User: A binder for the Cupin 2 conserved barrel domain protein, from the Terrabacteria group, faces strands on which oily side chains lie close to charged ones. How does a small helical protein cover the former without stranding the latter?

The target sequence is: MQVIRKGSAPVERGTTFTGETTLERYLAGGAEGISLSVVHFKDGSRTHWHEHPGEQILFILEGRGRVGTEDEEIEVGPGDVIYTGPGERHWHGAAPGASMTHISITRGGPPVWGEPPE

The starting binder is: SNALNLENVDMREVLRRGRAAFEERYEEEYEERLAEGGFDEDDREEVTREGAEAFVEAFLEAIEEAQ

Predicted complex (target, then binder):
């Protein structure tokens, strides 16, 4: 049993993002567990390209976002769910000039980070 | 490591509950700030964080109920 208390997730600034992005980590699952975070993107900030060893689910809570792969870019908004499979290389973040907040659920351990997106 | 298992969870229902909790908390906090004299970008960030906490609480509760 695990209890998550209000305000217990420290706010951290991310380092693999193109701009100002903060994270609140509620679960840190390690190599074999589930990670659960809230991520806040400001002013068009986006992740670097990355992939996860397991599945990732993103649930958009607020704002305007975009998700990109090598083949496409898709606009996303509140209520949208993004699913990426193991090894699926992508980036995501706020749309240009916007902010965006999403839930991130991942399995199988930390992502493999790459270069900033264009 | 966390023992939560998502393999047999109806994620549509879990996410629906989480979103409802987010929206309820967001609206409550939004109304409070409006009553205090306005709503700027700093207020939006704070209210979004409050809503996200409610989402997480509801999400984890729904996951546990589905175990």
């Amino acid at each position: 049993m695990q209890v998550i208390r209000k305000g217990s997730a420290p706010v951290e600034r991310g380092t693999t993002f193109t701009g100002e992005t903060t994270l609140e980590r509620y679960l840190a699952g390690g190599a074999e567990g589930i990670s659960l975070s809230v991520v806040h993107f400001k002013d068009g900030s986006r992740t670097h390209w990355h992939e996860h060893p397991g599945e990732q689910i993103l649930f958009i809570l607020e704002g305007r976002g975009r998700v990109g792969t090598e083949d496409e870019e898709i606009e996303v908004g509140p209520g949208d769910v993004i699913y990426t499979g193991p090894g699926e290389r992508h980036w995501h973040g706020a749309a240009p000039g916007a902010s965006m907040t999403h839930i991130s659920i991942t399995r199988g351990g930390p992502p493999v980070w790459g270069e900033p997106p264009e | 490591s966390n023992a939560l298992n998502l393999e047999n969870v109806d994620m549509r229902e879990v996410l629906r509950r989480g979103r409802a909790a987010f929206e309820e908390r967001y609206e409550e906090e939004y109304e409070e700030r409006l009553a205090e004299g306005g709503f700027d970008e700093d207020d939006r960030e704070e209210v979004t964080r409050e809503g996200a906490e409610a989402f997480v609480e509801a999400f984890l509760e729904a996951i546990e109920e589905a175990q």

Reply: It has to match both shape and charge. In the starting design, helix 1 lies against the target's Phe59, Leu61 and Pro78. Helix 2 covers hydrophobic residues such as Val38 and Ile103 and forms salt bridges with the target's Glu24, Lys42 and Glu62. All structures and effects here are computed predictions, judged at the interface, and none is measured. Each design is built on and compared with the best so far, called the reference.

User: What happens with the binder swaps F22D and R25E in helix 1?

Reply: Predicted binding is reduced. Binder Phe22 rests on the target's Leu61, while binder Arg25 sits near the like-charged target Lys6. The variant has no reliable placement, so its contacts are unknown. A carboxylate probably suits leucine poorly, but the two swaps cannot be separated.

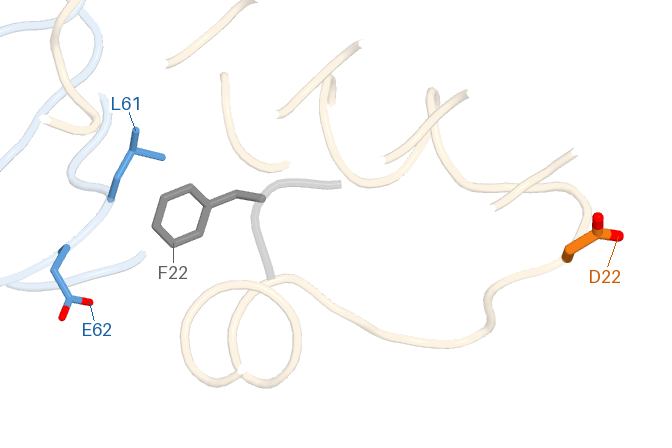
F22D near the target's Leu61 and Glu62, overlaid on the reference pose, with the old side chain gray, the new one orange and target residues blue. Dashes in these pictures mark polar contacts in a single prediction; some don't hold up in repeat predictions, and the text doesn't count them.

User: And E45Q with E53A, in helix 2?

Reply: Predicted binding is essentially unchanged, so the reference stays. Binder Glu45 gives up its salt bridge to target Lys42, which glutamine only grazes. Ala53 loses most of the glutamate's packing on target Lys6, but also removes a negative charge near target Glu24. The losses may be small, or offset by that relief.

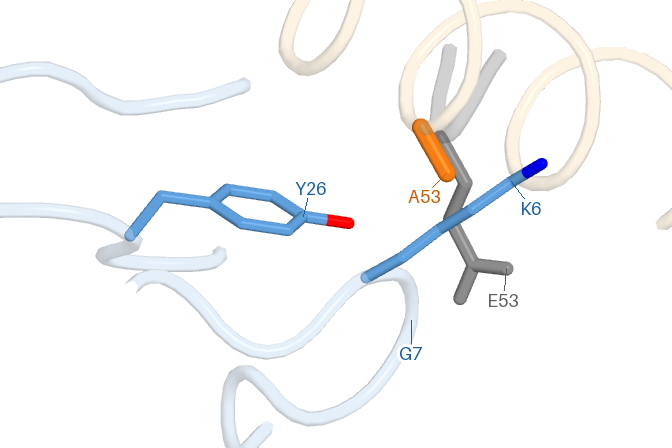
E53A beside the target's Lys6, Gly7 and Tyr26.

User: What about F22H and E45M?

Reply: The predicted effect is negative, and the binder's position becomes uncertain. Histidine is more polar than the phenylalanine that covers target Leu61, and methionine cannot form a salt bridge with target Lys42. Either swap could be responsible.

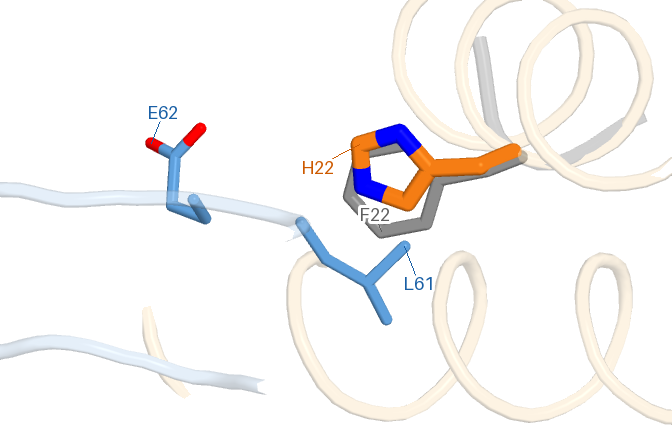
F22H, overlaid on the reference pose, near the target's Leu61 and Glu62.

User: How does L15F with R49E fare?

Reply: This design has reduced predicted binding and no dependable pose. Binder Leu15, in helix 1, touches target Phe59. Binder Arg49, in helix 2, lies against the target's His40, hydrogen-bonds to it and to Thr22, and pairs with Glu24. Reversing that charge plausibly turns attraction into repulsion, though the bulkier Phe15 may contribute.

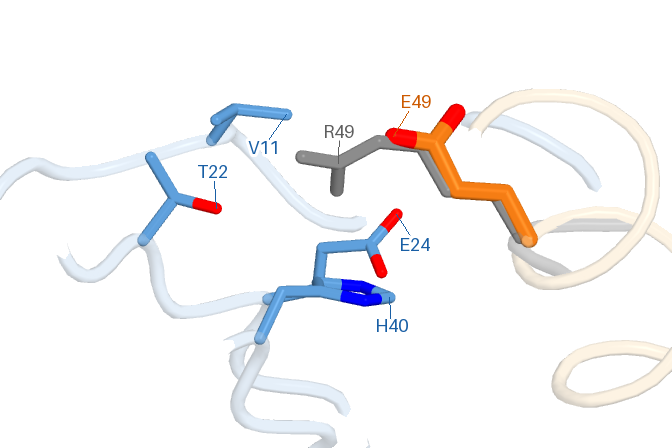
R49E among the target's Val11, Thr22, Glu24 and His40.

User: What do R25Q and E57N do?

Reply: They leave predicted binding about the same. Gln25 removes the positive charge near target Lys6, and Asn57 replaces a helix 2 glutamate that only brushes that lysine. Neither keeps a stable target contact, and binder Glu50 loses its salt bridge to Lys6, which may cancel any benefit.

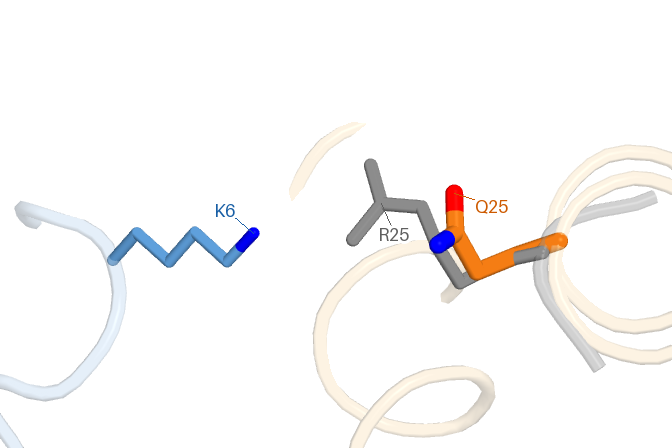
R25Q near the target's Lys6.

User: Suppose A52V is combined with E53A?

Reply: Predicted binding is reduced, with no trustworthy pose. Binder Ala52 sits against target Val38, where a branched side chain may not fit. E53A also appears in a design with unchanged predicted binding, so suspicion falls on the valine, although it is not tested alone.

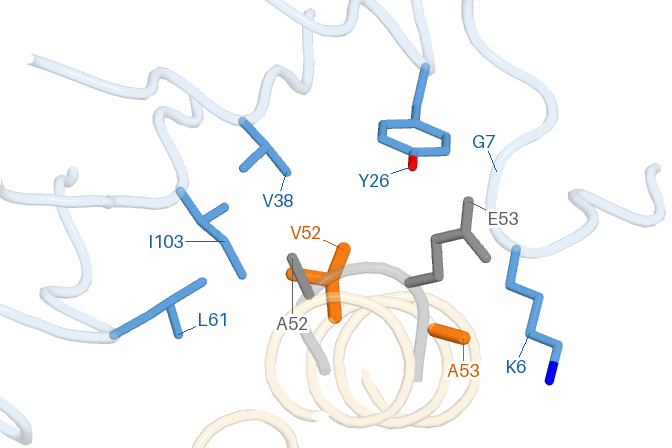
A52V and E53A with the target's Lys6, Gly7, Tyr26, Val38, Leu61 and Ile103.

User: What about M11F alone, in helix 1?

Reply: The predicted effect is neutral. Neither the methionine nor the phenylalanine makes lasting contact with the target, so the ring apparently finds no surface to cover. The reference keeps Met11.

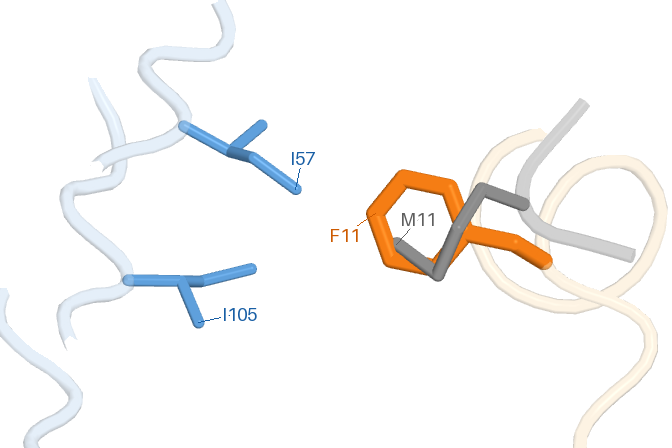
M11F with the target's Ile57 and Ile105.

User: And R49E paired with L60F?

Reply: The predicted effect is negative, and the binder cannot be placed with confidence. Glutamate again replaces the arginine that pairs with target Glu24. Binder Leu60, in helix 2, contacts the target's Ile4 and Leu36, but the charge reversal obscures whether a ring would fit there.

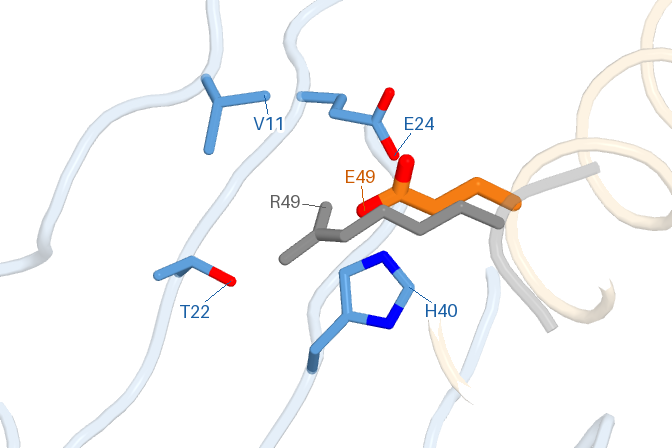
R49E beside the target's Val11, Thr22, Glu24 and His40.

User: How do R49K and E57R compare?

Reply: Predicted binding is reduced, and the pose is uncertain. Lysine keeps the charge at binder position 49 but lacks arginine's flat, branched tip, which can reach the target's Thr22, Glu24 and His40 together. Charge alone may be insufficient, though Arg57 could also be repelled by target Lys6.

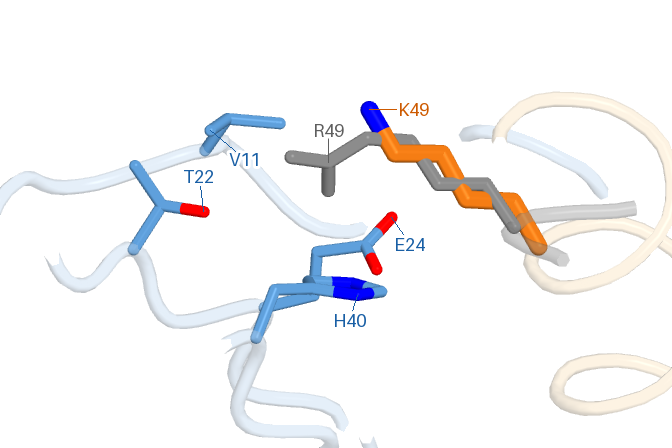
R49K among the target's Val11, Thr22, Glu24 and His40.

User: What comes of R44I with A52L?

Reply: The pair has a negative predicted effect and yields no reliable pose. Isoleucine cannot reproduce the salt bridge from binder Arg44, in helix 2, to target Glu62. Leucine, like valine, adds bulk where alanine meets target Val38. Crowding fits both designs that enlarge position 52, but neither isolates it.

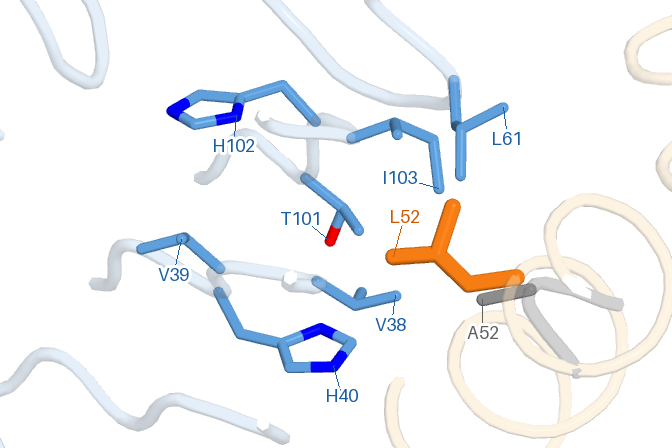
A52L, overlaid on the reference pose, with the target's Val38, His40, Leu61, Thr101 and Ile103.

User: And E45D with R49S?

Reply: Predicted binding is reduced, with the placement again in doubt. Aspartate shortens the binder's reach toward target Lys42, and serine is probably too short for Arg49's hydrogen bonds and salt bridge. Every design that replaces this arginine does worse, though always with a second swap.

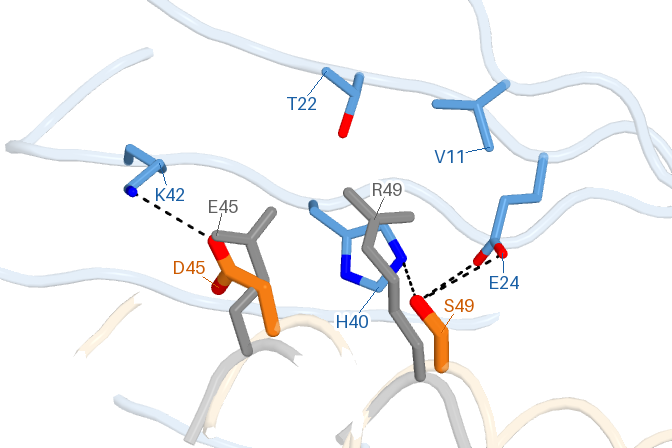
R49S and E45D with the target's Val11, Thr22, Glu24, His40 and Lys42.

User: What does V56L do by itself?

Reply: Its predicted effect is negative. Binder Val56, in helix 2, rests on the target's Tyr26, and with leucine no dependable pose emerges. Both residues are hydrophobic, so shape is the likely cause: the longer side chain may hold the helix off the strands.

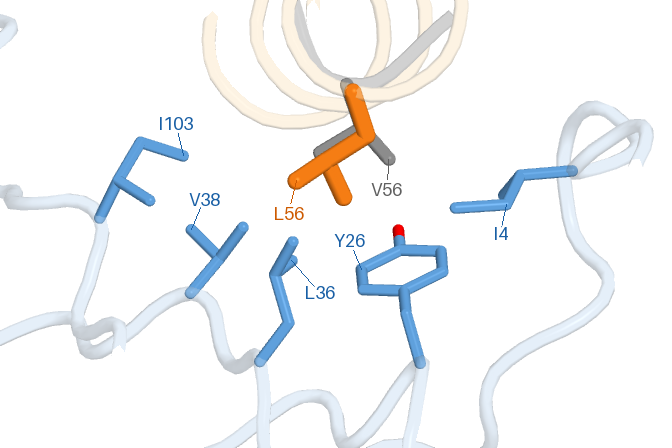
V56L amid the target's Ile4, Tyr26, Leu36, Val38 and Ile103.

User: And R19W, in helix 1?

Reply: Predicted binding is greatly improved, and this design becomes the reference. Binder Arg19 lies on the target's Phe59 and Pro78. Tryptophan keeps those contacts and extends to Leu61 and Gly79. Its broad ring probably covers this nonpolar patch better than a flexible, charged chain can. The gain comes even though binder Glu53 loses its packing on target Lys6.

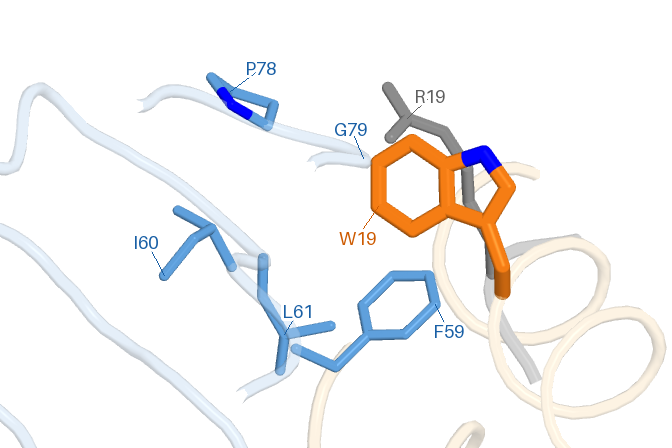
R19W against the target's Phe59, Ile60, Leu61, Pro78 and Gly79.

User: With Trp19 in place, what does E45D do alone?

Reply: Predicted binding is sharply reduced, and the pose becomes unreliable. Aspartate keeps the charge that pairs with target Lys42, but is shorter and less favorable in a helix. Since glutamine is tolerated in an earlier pair, length or helix stability may matter more than the salt bridge itself.

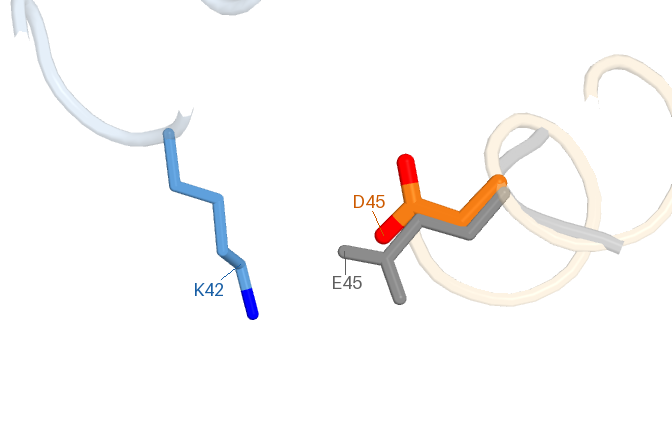
E45D, overlaid on the reference pose, near the target's Lys42.

User: What about E45I with E53D?

Reply: The predicted effect is strongly negative. Binder Ile45 loses the bridge to target Lys42 and holds no other contact. Asp53 touches the target's Lys6 and hydrogen-bonds to its Tyr26, whereas the reference's glutamate only skims Gly7 and Tyr26. Those added contacts do not rescue the design. Position 45 may need a long, polar side chain, but either swap could contribute.

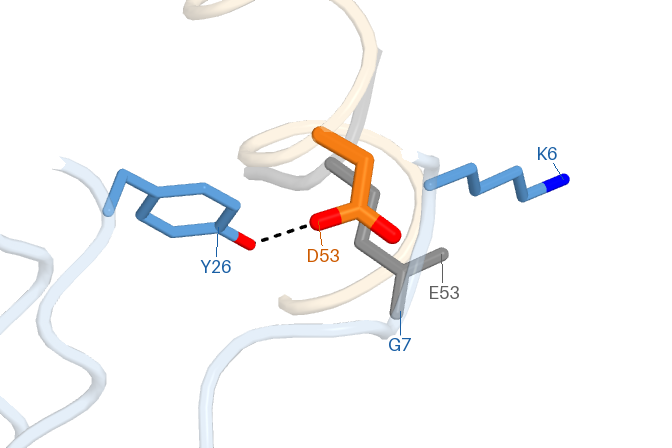
E53D beside the target's Lys6, Gly7 and Tyr26.

User: How about R44H and T48N?

Reply: Together they greatly reduce predicted binding and leave no credible pose. In the reference, binder Arg44 pairs with the target's Glu62 and hydrogen-bonds to Ser99, while binder Thr48 nestles against Glu62 and Thr101. Histidine is shorter and mostly uncharged, and asparagine lacks threonine's methyl group, so both may fit this area less well.

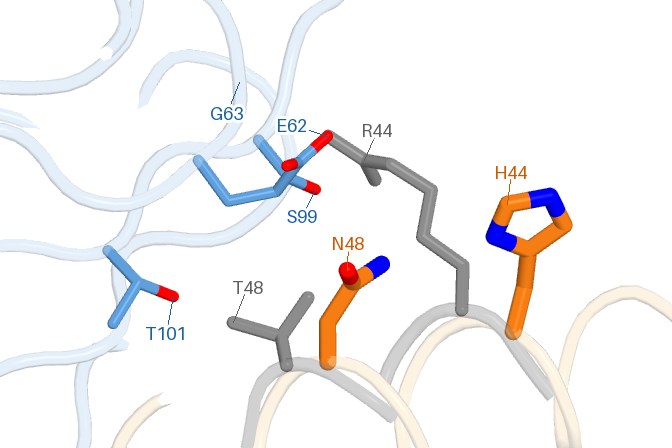
T48N and R44H with the target's Glu62, Gly63, Ser99 and Thr101.

User: What happens with L4V, in the N-terminal loop, and I63V, in helix 2?

Reply: Predicted binding is improved, and both swaps enter the reference. Binder Leu4 only grazes the target's Leu27 and Ile34. Val4 packs against both, and its backbone hydrogen-bonds to that of Ile34, perhaps because valine favors an extended chain. Binder Glu53 also regains its contact with target Lys6. Position 63 has no persistent target contact either way, so Val4 is the likelier cause, though it is not isolated.

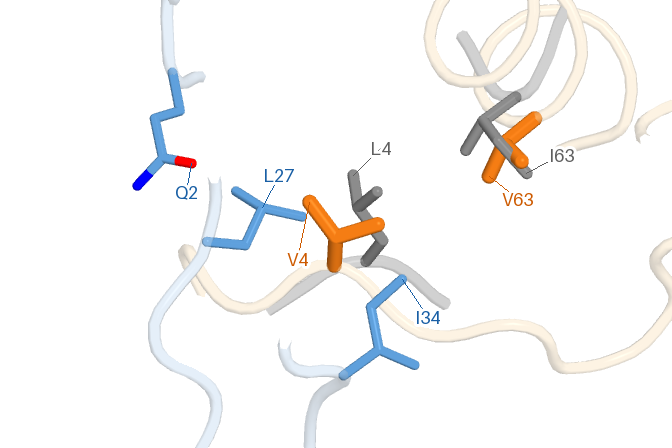
L4V and I63V, with the target's Gln2, Leu27 and Ile34.

User: And L6I with E7D, in that same loop?

Reply: The predicted effect is positive, making this design the reference. Binder Ile6 keeps leucine's contact with the target's Ile34 and adds Arg107. Asp7 forms a salt bridge with Arg107, where glutamate has no steady partner. Elsewhere, binder Phe59 gains contact with target Ile34, and binder Glu53 hydrogen-bonds to the backbone of target Gly7. The loop appears better anchored, with the credit belonging to the pair.

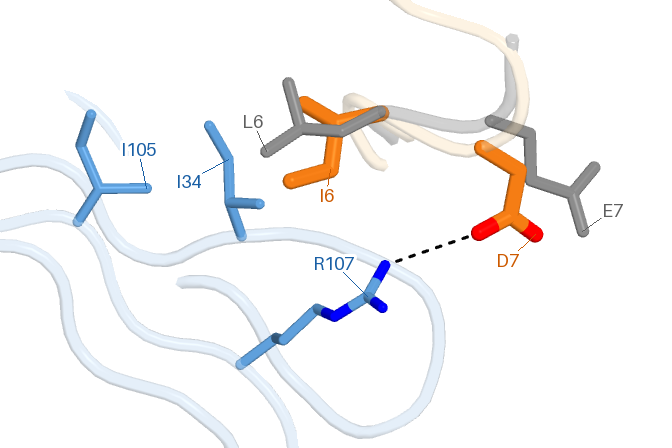
L6I and E7D beside the target's Ile34, Ile105 and Arg107.

User: What does E53F do?

Reply: It reduces predicted binding, so Glu53 stays. Phenylalanine spreads over the target's Ile4, Arg5, Lys6 and Tyr26, but cannot make glutamate's hydrogen bond to the Gly7 backbone. Alanine is tolerated in an earlier pair, before that bond appears, so the cost may reflect the lost bond or awkward bulk at a polar edge.

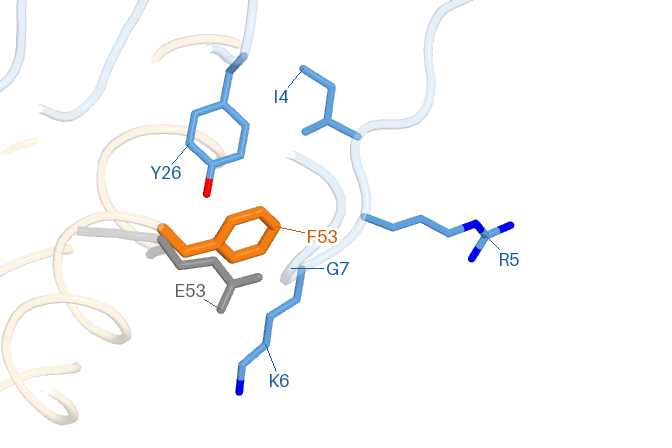
E53F with the target's Ile4, Arg5, Lys6, Gly7 and Tyr26.

User: Which design is best overall?

Reply: The one carrying L4V, L6I, E7D, R19W and I63V. Its predicted binding is greatly improved over the start, and its modelled interface is confident.

Its sequence is: SNAVNIDNVDMREVLRRGWAAFEERYEEEYEERLAEGGFDEDDREEVTREGAEAFVEAFLEAVEEAQ

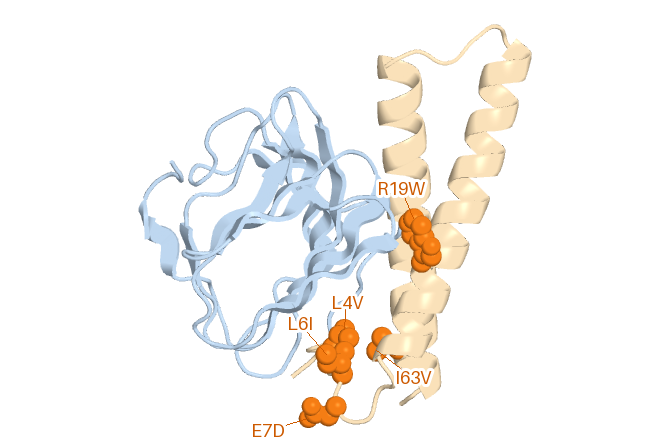
The final complex, with the target pale blue, the binder pale orange and side chains that differ from the start as orange spheres.

User: So what does this target want from a binder?

Reply: The predictions favor a broad aromatic at binder position 19, covering the target's Phe59, Leu61, Pro78 and Gly79, with binder Leu15, Phe22 and Phe55 completing the hydrophobic cover. Where helix 2 lies close to the strands, they favor compact residues: Ala52 against target Val38, and Val56 against target Tyr26 and Leu36.

The polar contacts appear to depend on reach and shape. The favored design keeps Arg49 for the target's Thr22, Glu24 and His40, Arg44 for Ser99, Thr48 for Glu62 and Thr101, Glu45 for Lys42, and Glu53 for Lys6 and Gly7. In the binder's loop, branched hydrophobic Val4 and Ile6 suit target Ile34, and acidic Asp7 suits target Arg107.

The clearest things to avoid, from single swaps, are aspartate at binder position 45, phenylalanine at 53 and leucine at 56. With less certainty, since these swaps come in pairs, the predictions also disfavor polar residues at 22, added bulk at 52, and replacing Arg44 or Arg49.